# Designing a Minibinder for a Cupin Domain-Containing Protein

The target is a cupin domain-containing protein from Actinomycetota.

Target sequence: MQITRSSTDTQKGPADWFTGDVYIDAVAAPAGTSTFAAAAVHFTPGARTAWHTHPHGQTIFVTEGVGLCQRENAPIEEIRPGDRVFFEPGENHWHGAAPNRFMLHIAMQQNDESGSPVTWGRHVTDEEYGDTPAGARAPAGSGTRATASSSTA

Starting binder, a minibinder of 69 residues: MMSFEEFRGSKEGEMLVLQLRAVREVFRDGEASEELREDARRLLVRLRRKYGLTYEEFREIVEEVRRED

This is the structural model for those sequences.
């Protein structure tokens, strides 16, 4: 049994992969034969991830505030405390806080065999973030593959 | 256990200050919605509990952040 106190391990989400200010607390890290990773991710108003994919998918569980998420080629969806979202393996998506709201979610995924949980794409523009499209196009990704941020942020 | 002075000089103390700046901006915005102000108040409660600070210790840091310019 290993206890990690809540007062430690906060990281600021890197600007390469986030728009706005995001604060990330580790919940679980890969250890031994486990490839499971989880983090508590705190989004300030208007903050969000870049477009990204997970090789084995990602589950997010909203605990506070109001969030937004979108998969490629689908409308933006609002998410609220108690909601959970499963993004399919290889599904390009983003998530973040709604305008003028904070949002906190737990993110959970498996790393792939190389230890990478995520492939990062381009940032979500203010225009894309502000759209509420019924069937609107999602932007094509032109991403940079990332490995170090796979520390579950 | 880290003392209050050690905490203030630590990375965790810096992370607290950054998050308190986000809260400060909400309360400086005269047009912030009641929902956004409620989010910020919930964040204050969470941050104090997260770092195990007394009300007096937490207020000291909050006031320092409020008075930054």
């Amino acid at each position: 049994m290993q206890i990690t106190r809540s007062s430690t391990d906060t990281q600021k989400g890197p600007a390469d992969w986030f728009t706005g200010d995001v604060y990330i607390d580790a919940v679980a890290a890969p250890a031994g034969t486990s490839t499971f990773a989880a983090a508590a991710v705190h989004f300030t108003p208007g903050a969000r991830t870049a477009w990204h994919t997970h090789p084995h998918g990602q589950t997010i569980f909203v605990t506070e505030g109001v969030g937004l998420c979108q998969r490629e080629n689908a409308p933006i969806e609002e998410i609220r405390p108690g909601d959970r979202v499963f993004f399919e393996p290889g599904e390009n998506h983003w998530h973040g806080a709604a305008p003028n709201r904070f949002m906190l979610h737990i993110a959970m995924q498996q790393n792939d065999e190389s230890g990478s949980p995520v492939t990062w794409g381009r940032h979500v523009t203010d225009e894309e973030y502000g759209d509420t499209p019924a069937g609107a196009r999602a932007p094509a990704g032109s991403g940079t593959r990332a490995t170090a941020s796979s520390s579950t942020a | 256990m880290m003392s209050f002075e050690e905490f203030r000089g630590s990375k965790e103390g810096e992370m607290l200050v950054l998050q308190l700046r986000a809260v400060r901006e909400v309360f400086r915005d005269g047009e912030a919605s009641e929902e956004l102000r409620e989010d910020a108040r919930r964040l204050l409660v969470r941050l104090r509990r997260k770092y195990g600070l007394t009300y007096e210790e937490f207020r000291e840091i909050v006031e320092e952040v409020r008075r930054e310019d």

All structures and outcomes below are computed, not measured: each reported effect rests on how a structure prediction model scored the interface.

## Glu35 to Arg with Leu36 to Phe

The first candidate carried two neighboring mutations on the binder's helix 3, Glu35 to Arg and Leu36 to Phe. The predicted call was a large reduction in binding. In the starting design, Glu35 packed against the target's Arg101, while Leu36 lay across the target's Asn100, Arg101 and Phe102. With both mutations in place, the model gave no reliable placement of the binder, so there were no new contacts to read. One plausible factor is charge: Arg35 would put a second positive group near the target's Arg101. The pair was tested together, so the blame can't be divided. The starting design remained the running best.

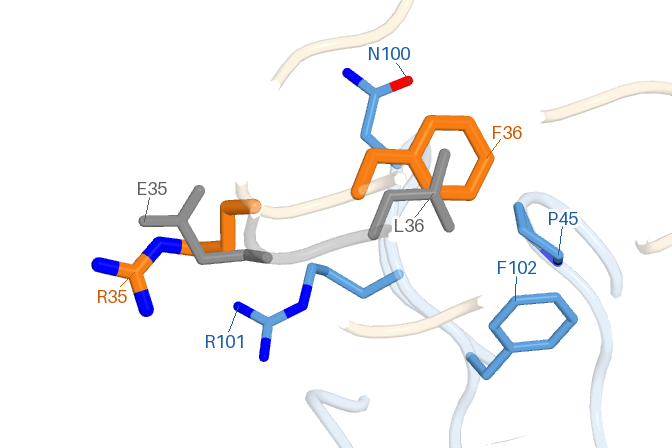
Close-up of Glu35 to Arg and Leu36 to Phe, with the old side chains in gray, the new ones in orange, and the target's Pro45, Asn100, Arg101 and Phe102 in blue. Here and below, any dashes link polar atoms that lie close in one sampled model; the text goes by what most predictions agree on, which may be fewer bonds.

## Glu12 to Arg

This candidate changed one residue on the binder's helix 2, Glu12 to Arg. Binding to the target was predicted to be improved. Glu12 had only packed against the target's Thr8. Arg12 kept that contact and added a salt bridge with the target's Asp9, plus a hydrogen bond from its side chain to the backbone of Ser7. The likely reason is charge: a positive side chain suits a spot beside an aspartate better than a negative one does. Nearby, the binder's Lys50 gained hydrogen bonds to Thr8 but no longer packed on Ser6. Arg12 was carried forward in the new running best.

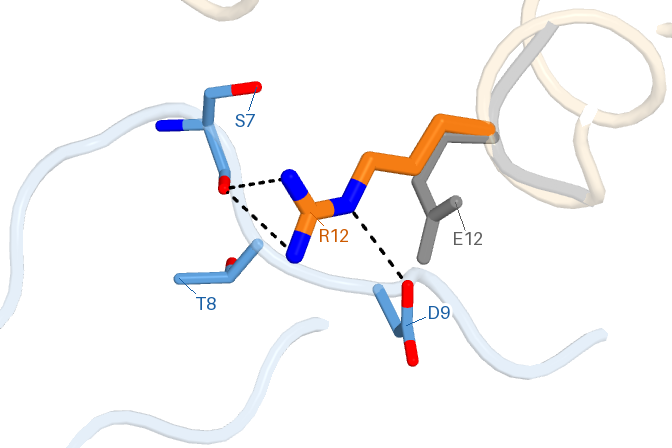
Close-up of Glu12 to Arg, with the old binder laid onto the new pose and the target's Ser7, Thr8 and Asp9 drawn.

## Asp29 to Glu with Leu43 to Tyr

Next came Asp29 to Glu, in a binder loop, together with Leu43 to Tyr on helix 3. The pair was a predicted gain for binding. Residue 29 had no steady contact with the target before or after. Residue 43 packed on the target's His42 and Phe102 in both versions. An aromatic ring fits well beside those two aromatic side chains, which may have helped, though the pairing leaves the credit unassigned. The surroundings shifted too: the binder's Ala22 moved from Phe102 to Asp21 and Tyr23 of the target, and Leu18 lost its contact with Tyr23. Both mutations joined Arg12 in the running best.

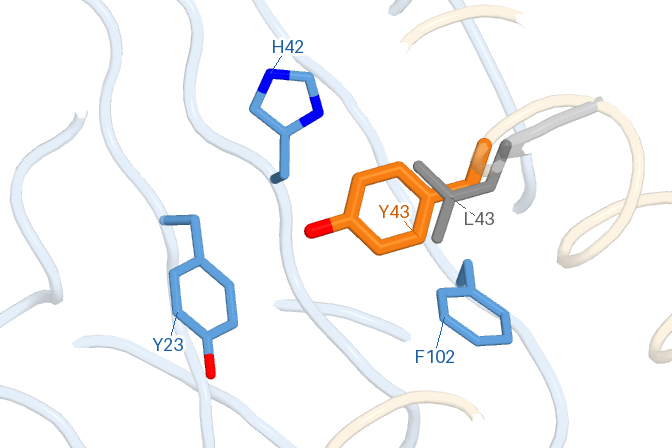
Close-up of Leu43 to Tyr, with the target's Tyr23, His42 and Phe102 drawn.

## Gln19 to Leu

Here the mutation was Gln19 to Leu, on the binder's helix 2. The predicted call was a large reduction in binding. Gln19 packed on the target's Tyr23, and so did Leu19, so the contact at the position itself looked intact. The visible losses were elsewhere: Arg12 no longer packed on the target's Ser7 and Thr8, and the binder's Leu36 came away from Arg101. These contacts don't explain why the effect was so large. The running best kept Gln19.

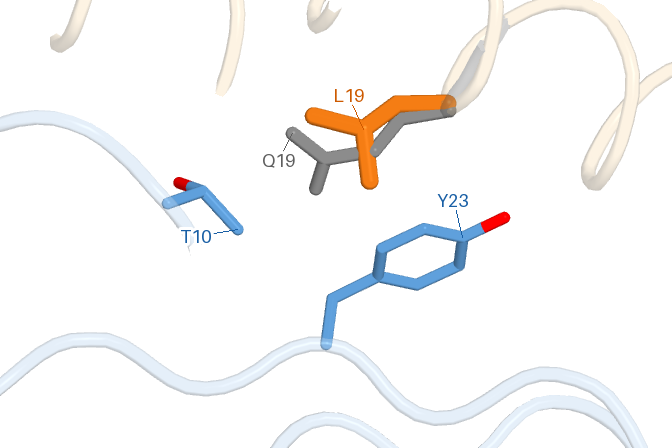
Close-up of Gln19 to Leu, with the target's Thr10 and Tyr23 drawn.

## Lys50 to Arg with Tyr51 to Ser

This candidate altered two adjacent residues on helix 3, Lys50 to Arg and Tyr51 to Ser. Binding to the target was predicted to be impaired. In the running best, Lys50 made a salt bridge with the target's Asp25, and its side chain also formed hydrogen bonds with Thr8 and with the backbones of Ser6 and Thr8. Arg50 kept the salt bridge but lost those side-chain hydrogen bonds. Tyr51 had packed on the target's Ser7, whereas Ser51 made only marginal contact with Thr8, as might be expected of so small a side chain. Either change could have contributed. Neither was kept.

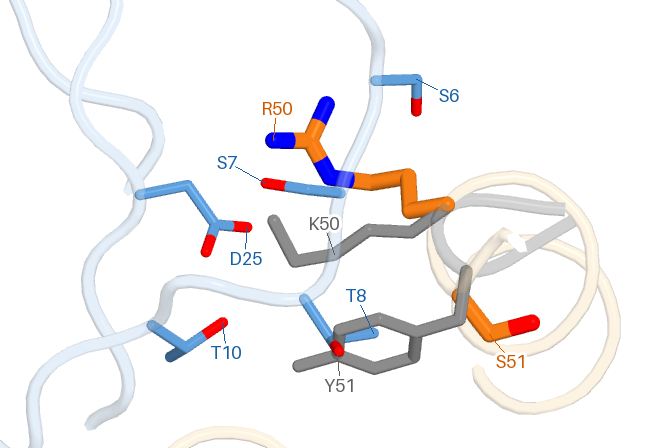
Close-up of Lys50 to Arg and Tyr51 to Ser, with the target's Ser6, Ser7, Thr8, Thr10 and Asp25 drawn.

## Leu36 to Glu

Leu36 to Glu, on helix 3, was tested alone. It was a large predicted loss for binding. Leu36 had packed on the target's Arg101 and Phe102; Glu36 gave up both and rested against Asn100 instead. The neighboring Glu35 did gain a salt bridge with Arg101, but that didn't rescue the candidate. The probable reason is polarity, since a charged side chain is a poor substitute for a greasy one next to a phenylalanine. Leu36 stayed in the running best.

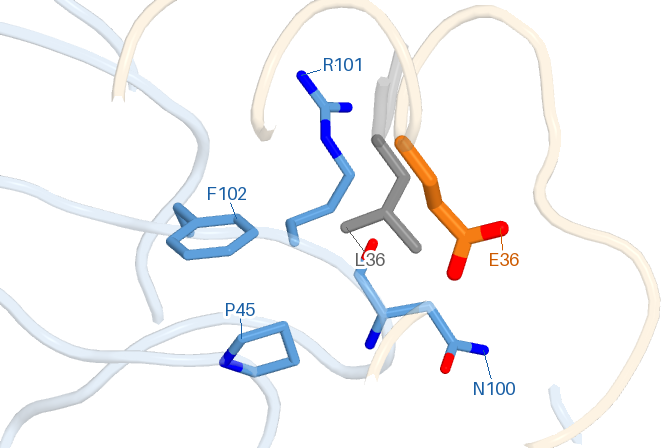
Close-up of Leu36 to Glu, with the target's Pro45, Asn100, Arg101 and Phe102 drawn.

## Arg42 to Asp

The mutation here was Arg42 to Asp, on helix 3. The predicted call was essentially no effect on binding. That is surprising from the contacts: Arg42 formed a salt bridge with the target's Glu64, while Asp42 placed a like charge close to it. Leu36 also lost its packing on Arg101. One possible reason for the tolerance is that the binder's Arg46 still offered a positive charge to Glu64. With no predicted improvement, the running best kept Arg42.

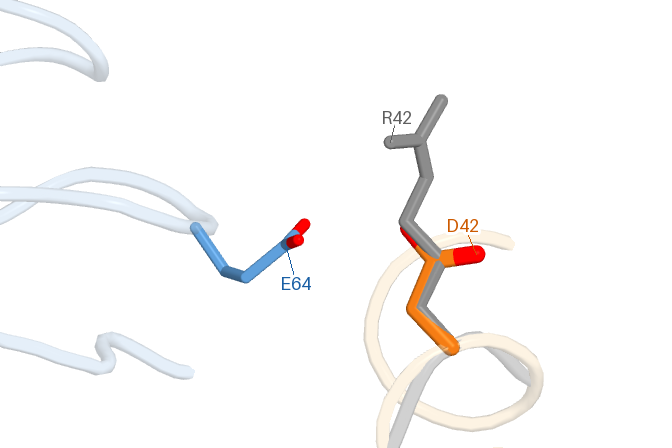
Close-up of Arg42 to Asp, with the target's Glu64 drawn.

## Arg46 to Trp with Lys50 to Phe

Two positive residues on helix 3 were replaced by aromatic ones: Arg46 to Trp and Lys50 to Phe. Binding to the target was predicted to be severely impaired, and the model couldn't settle on a reliable pose. Before the change, Arg46 packed on the target's His42 and Leu104 and formed a salt bridge with Glu64, while Lys50 paired with Asp25 and hydrogen-bonded around Ser6 to Thr8. Neither new side chain carries a charge to answer Glu64 or Asp25, which is a likely part of the problem. The two effects can't be separated. The running best was unchanged.

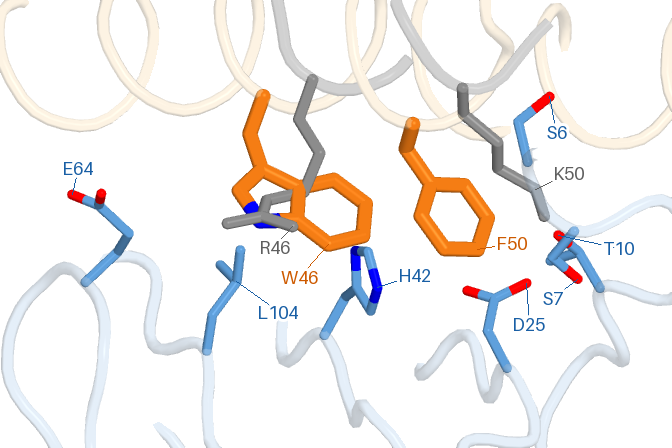
Close-up of Arg46 to Trp and Lys50 to Phe, with the target's Ser6, Ser7, Thr10, Asp25, His42, Glu64 and Leu104 drawn.

## Gln19 to His with Val26 to Ser

This candidate combined two helix 2 mutations, Gln19 to His and Val26 to Ser. Together they were a large predicted loss for binding. His19 still packed on the target's Tyr23 and added Thr10. Ser26 still touched the same residues as Val26, namely Pro45 and Phe102. As with Leu19, Arg12 lost its packing on Ser7 and Thr8, and Leu36 lost Arg101. Serine offers less greasy surface to Phe102, which may have mattered, but the local contacts don't account for the size of the drop. Both original residues stayed.

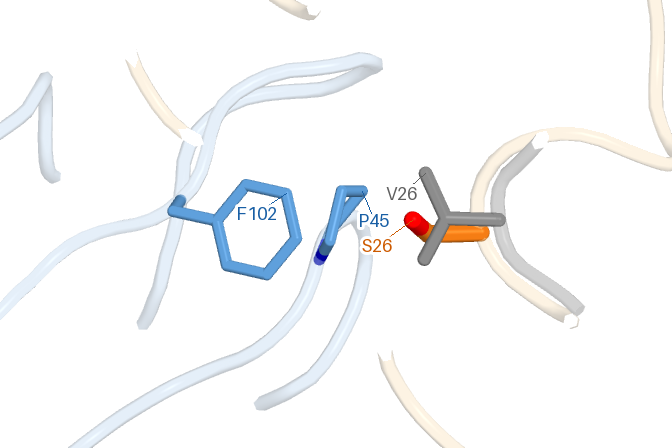
Close-up of Val26 to Ser, with the target's Pro45 and Phe102 drawn.

## Met15 to Ala

Met15 to Ala shortened a side chain on helix 2. The predicted call was reduced binding. Met15 had packed on the target's Thr10 and Tyr23; Ala15 lost Tyr23 and kept only a trace of contact with Thr10. Size is the natural inference: alanine is too short to fill the space that methionine occupied. Leu36 also lost its packing on Arg101, and Lys50 exchanged a hydrogen bond with Thr8 for one with Thr10. The running best retained Met15.

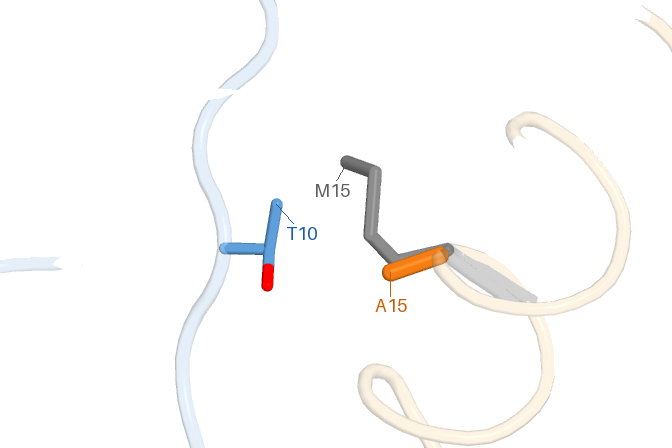
Close-up of Met15 to Ala, with the old binder laid onto the new pose and the target's Thr10 drawn.

## Leu36 to Tyr with Lys50 to Ser

On helix 3, Leu36 to Tyr was paired with Lys50 to Ser. Binding to the target was predicted to be strongly impaired, again without a trustworthy pose. The running best had Leu36 against the target's Arg101 and Phe102, and Lys50 in its salt bridge with Asp25 and its hydrogen bonds near Ser6 to Thr8. Serine is short and uncharged, so it couldn't replace that salt bridge. How much Tyr36 added to the damage is unknown. Neither mutation was carried forward.

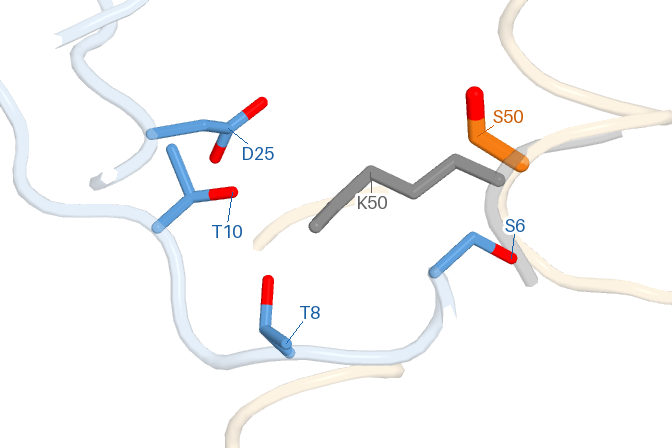
Close-up of Lys50 to Ser, with the variant laid onto the earlier design's pose and the target's Ser6, Thr8, Thr10 and Asp25 drawn.

## Val23 to Met

Val23 to Met exchanged one greasy side chain for a longer one on helix 2. It was predicted to be binding-neutral. Both residues packed on the target's Phe102, and the only recorded loss was the contact between the binder's Ala40 and that same phenylalanine. The likely reason is that either side chain gives Phe102 a nonpolar surface to rest on. The running best kept Val23.

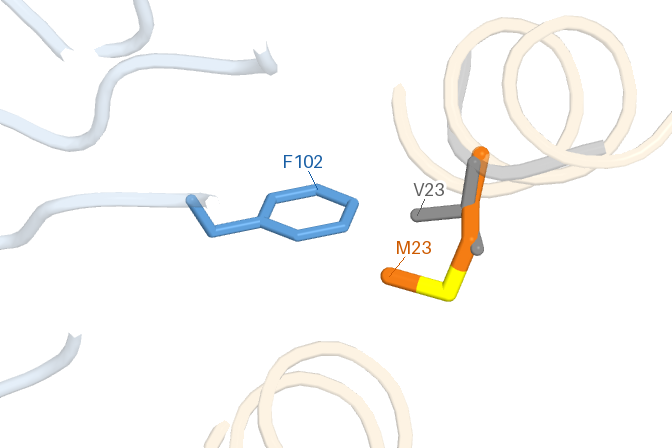
Close-up of Val23 to Met, with the target's Phe102 drawn.

## Met15 to Trp with Tyr43 to Trp

This candidate introduced two tryptophans, Met15 to Trp on helix 2 and Tyr43 to Trp on helix 3. The predicted call was reduced binding, even though the contacts grew. Trp15 packed on the target's Thr10, Gln11, Lys12 and Tyr23, and its side chain hydrogen-bonded to the backbone of Thr10. Trp43 kept His42 and Phe102 and added Tyr23 and Thr44. Lys50 lost its hydrogen bond to the side chain of Thr8. The contacts don't explain the loss; extra bulk may have cost more in fit than it returned. Met15 and Tyr43 stayed.

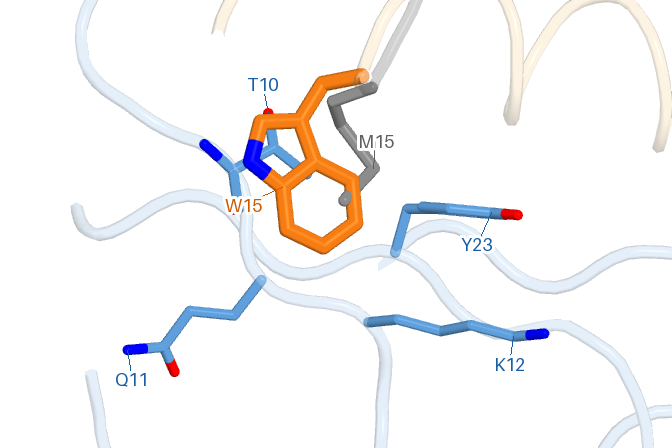
Close-up of Met15 to Trp, with the target's Thr10, Gln11, Lys12 and Tyr23 drawn.

## Glu35 to Asp

Glu35 to Asp, on helix 3, preserved the negative charge on a shorter side chain. Binding to the target was predicted to be preserved as well. Glu35 had packed on the target's Arg101, and Asp35 did the same while adding a salt bridge. An acidic residue is a sensible partner for an arginine, yet the extra salt bridge brought no predicted benefit. The running best therefore kept Glu35.

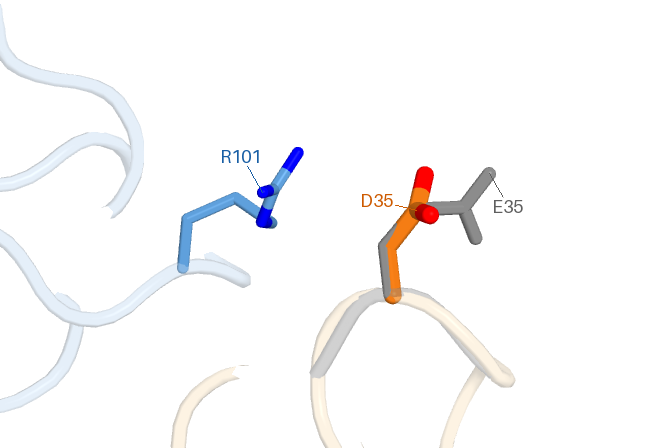
Close-up of Glu35 to Asp, with the target's Arg101 drawn.

## Val26 to Thr with Lys50 to Asn

Here Val26 to Thr on helix 2 was combined with Lys50 to Asn on helix 3. The pair was a predicted loss for binding. Thr26 still packed on the target's Pro45 and Phe102. Asn50 changed much more: it only grazed Ser6, Ser7, Thr8 and Thr10, and the salt bridge with Asp25 was gone, as expected for an uncharged side chain. Arg12 also lost its contacts with Ser7. The contacts point toward residue 50, but the pairing prevents a firm verdict. Both original residues were retained.

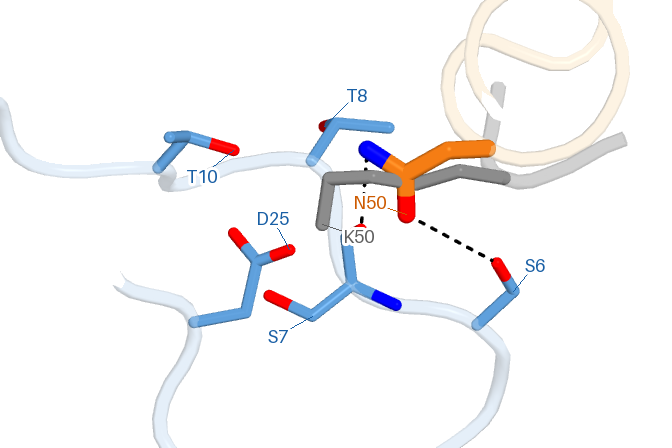
Close-up of Lys50 to Asn, with the target's Ser6, Ser7, Thr8, Thr10 and Asp25 drawn.

## Gln19 to Asn

Gln19 to Asn, on helix 2, kept the same chemical group on a shorter side chain. The predicted call was a large reduction in binding. Asn19 still packed on the target's Tyr23. Around it, Arg12 lost its packing on Ser7 and Thr8, and Ala22 came away from Tyr23, while Leu18 and Lys50 each gained a hydrogen bond. Since leucine had also failed to serve here, polarity alone isn't the answer, and the contacts leave the sensitivity unexplained. Gln19 stayed in the running best.

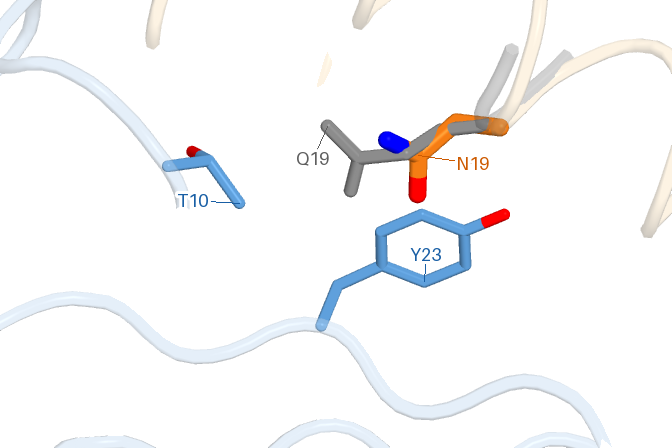
Close-up of Gln19 to Asn, with the target's Thr10 and Tyr23 drawn.

## Glu35 to Ser with Leu36 to Phe

This candidate brought Leu36 to Phe back on helix 3, now beside Glu35 to Ser. Binding to the target was predicted to be greatly impaired. Ser35 still packed on the target's Arg101, but Phe36 left Arg101 and Phe102 for Pro45 and Asn100. Farther away, Arg12 lost its salt bridge with Asp9, and Val26 lost Phe102. Phenylalanine is greasy too, so its larger, rigid ring may simply have fitted less well than leucine. The pairing keeps that tentative. Glu35 and Leu36 remained.

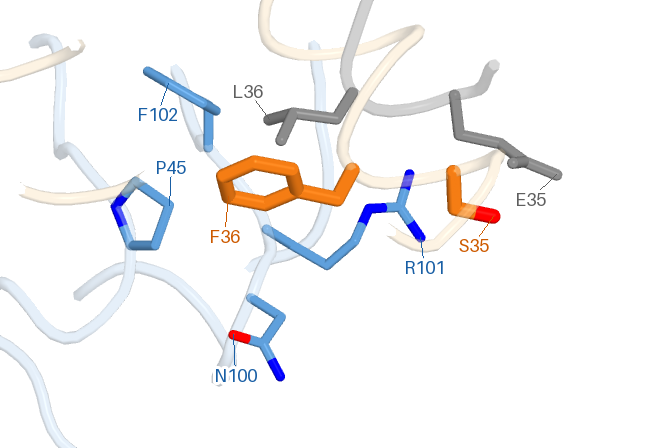
Close-up of Glu35 to Ser and Leu36 to Phe, with the target's Pro45, Asn100, Arg101 and Phe102 drawn.

## Asp39 to Ala with Lys50 to Glu

Two charged helix 3 residues changed here: Asp39 to Ala and Lys50 to Glu. Together they were a large predicted loss for binding, and no dependable pose emerged. Asp39 had formed a salt bridge with the target's Arg101 and a side-chain hydrogen bond to the backbone of Phe102; alanine can do neither. Glu50 would set a negative charge where Lys50 had paired with the target's Asp25. Either mutation could plausibly do harm, and their shares are unknown. The running best was unchanged.

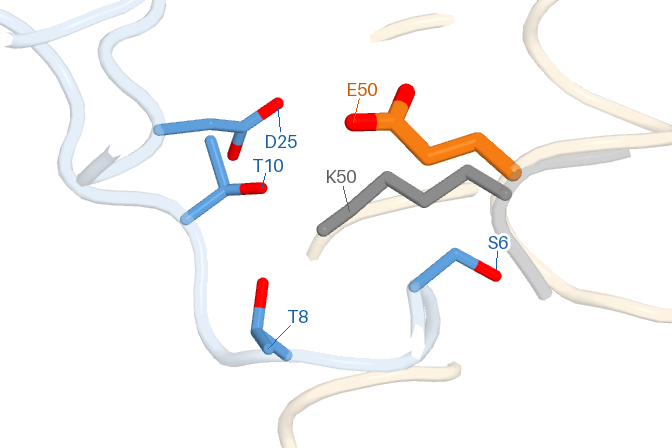
Close-up of Lys50 to Glu, with the variant laid onto the earlier design's pose and the target's Ser6, Thr8, Thr10 and Asp25 drawn.

## Met15 to Lys with Ala40 to Val

The last candidate joined Met15 to Lys on helix 2 with Ala40 to Val on helix 3. The predicted call was a large reduction in binding. Lys15 formed a side-chain hydrogen bond to the backbone of the target's Thr10 but lost Met15's packing on Thr10 and Tyr23. Val40 still packed on Phe102, as Ala40 had. A charged side chain is a weak replacement for a greasy one against Tyr23, which may explain part of the drop. Neither mutation was adopted.

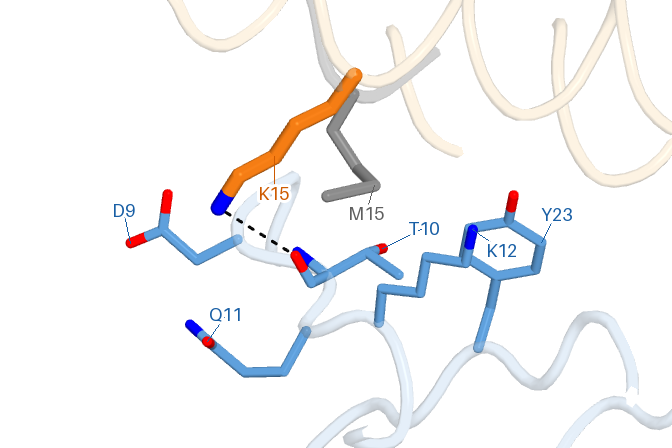
Close-up of Met15 to Lys, with the target's Asp9, Thr10, Gln11, Lys12 and Tyr23 drawn.

## The final design

The overall best was the design carrying Glu12 to Arg, Asp29 to Glu and Leu43 to Tyr. It was predicted to bind far better than the starting design, with a confidently modelled interface.

Final binder sequence: MMSFEEFRGSKRGEMLVLQLRAVREVFREGEASEELREDARRYLVRLRRKYGLTYEEFREIVEEVRRED

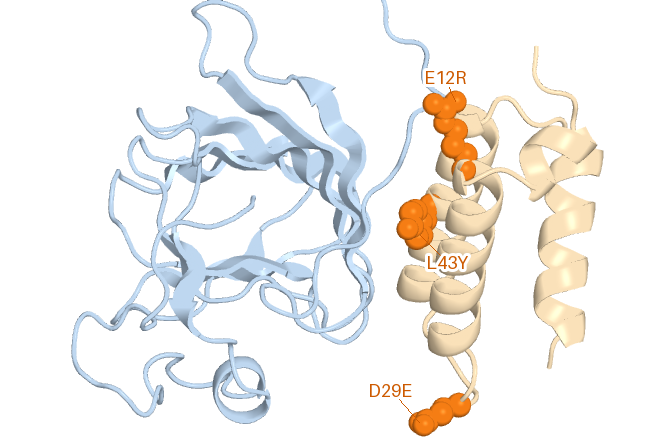
The whole final complex, with the target in pale blue, the binder in pale orange, and the side chains that differ from the start as orange spheres.

## What this target wants from a binder

The predictions favor a binder that matches the target's charges at the edges of the site and covers its aromatic residues with well-fitted side chains.

At position 12, they favor arginine, close to the target's Asp9; this is the clearest single gain. At position 50, they favor lysine, which reaches Asp25 and the Ser6 to Thr8 stretch. Arginine, phenylalanine, serine, asparagine and glutamate all accompanied losses there, though always with a second mutation.

Position 36 calls for leucine against Arg101 and Phe102. Glutamate alone was strongly unfavorable, and phenylalanine and tyrosine did poorly in pairs. Position 15 favors methionine: alanine alone was worse, and tryptophan and lysine fell short in combination. Position 19 favors glutamine, for reasons the contacts don't reveal. Tyrosine at 43 suits His42 and Phe102, but its gain was shared with Glu29.

Some positions look more forgiving. Methionine was tolerated at 23, aspartate at 35 and, less intuitively, aspartate at 42. Asp39 and Arg46 make sensible charge pairs with Arg101 and Glu64, but they were changed only alongside Lys50, so their individual importance is unproven. The same caution covers Val26, Ala40 and Tyr51.

The main things to avoid are losing the positive charge near Asp25, putting a charged side chain where leucine meets Phe102, and assuming that more contacts mean better predicted binding. The paired tryptophans added contacts and still lost ground.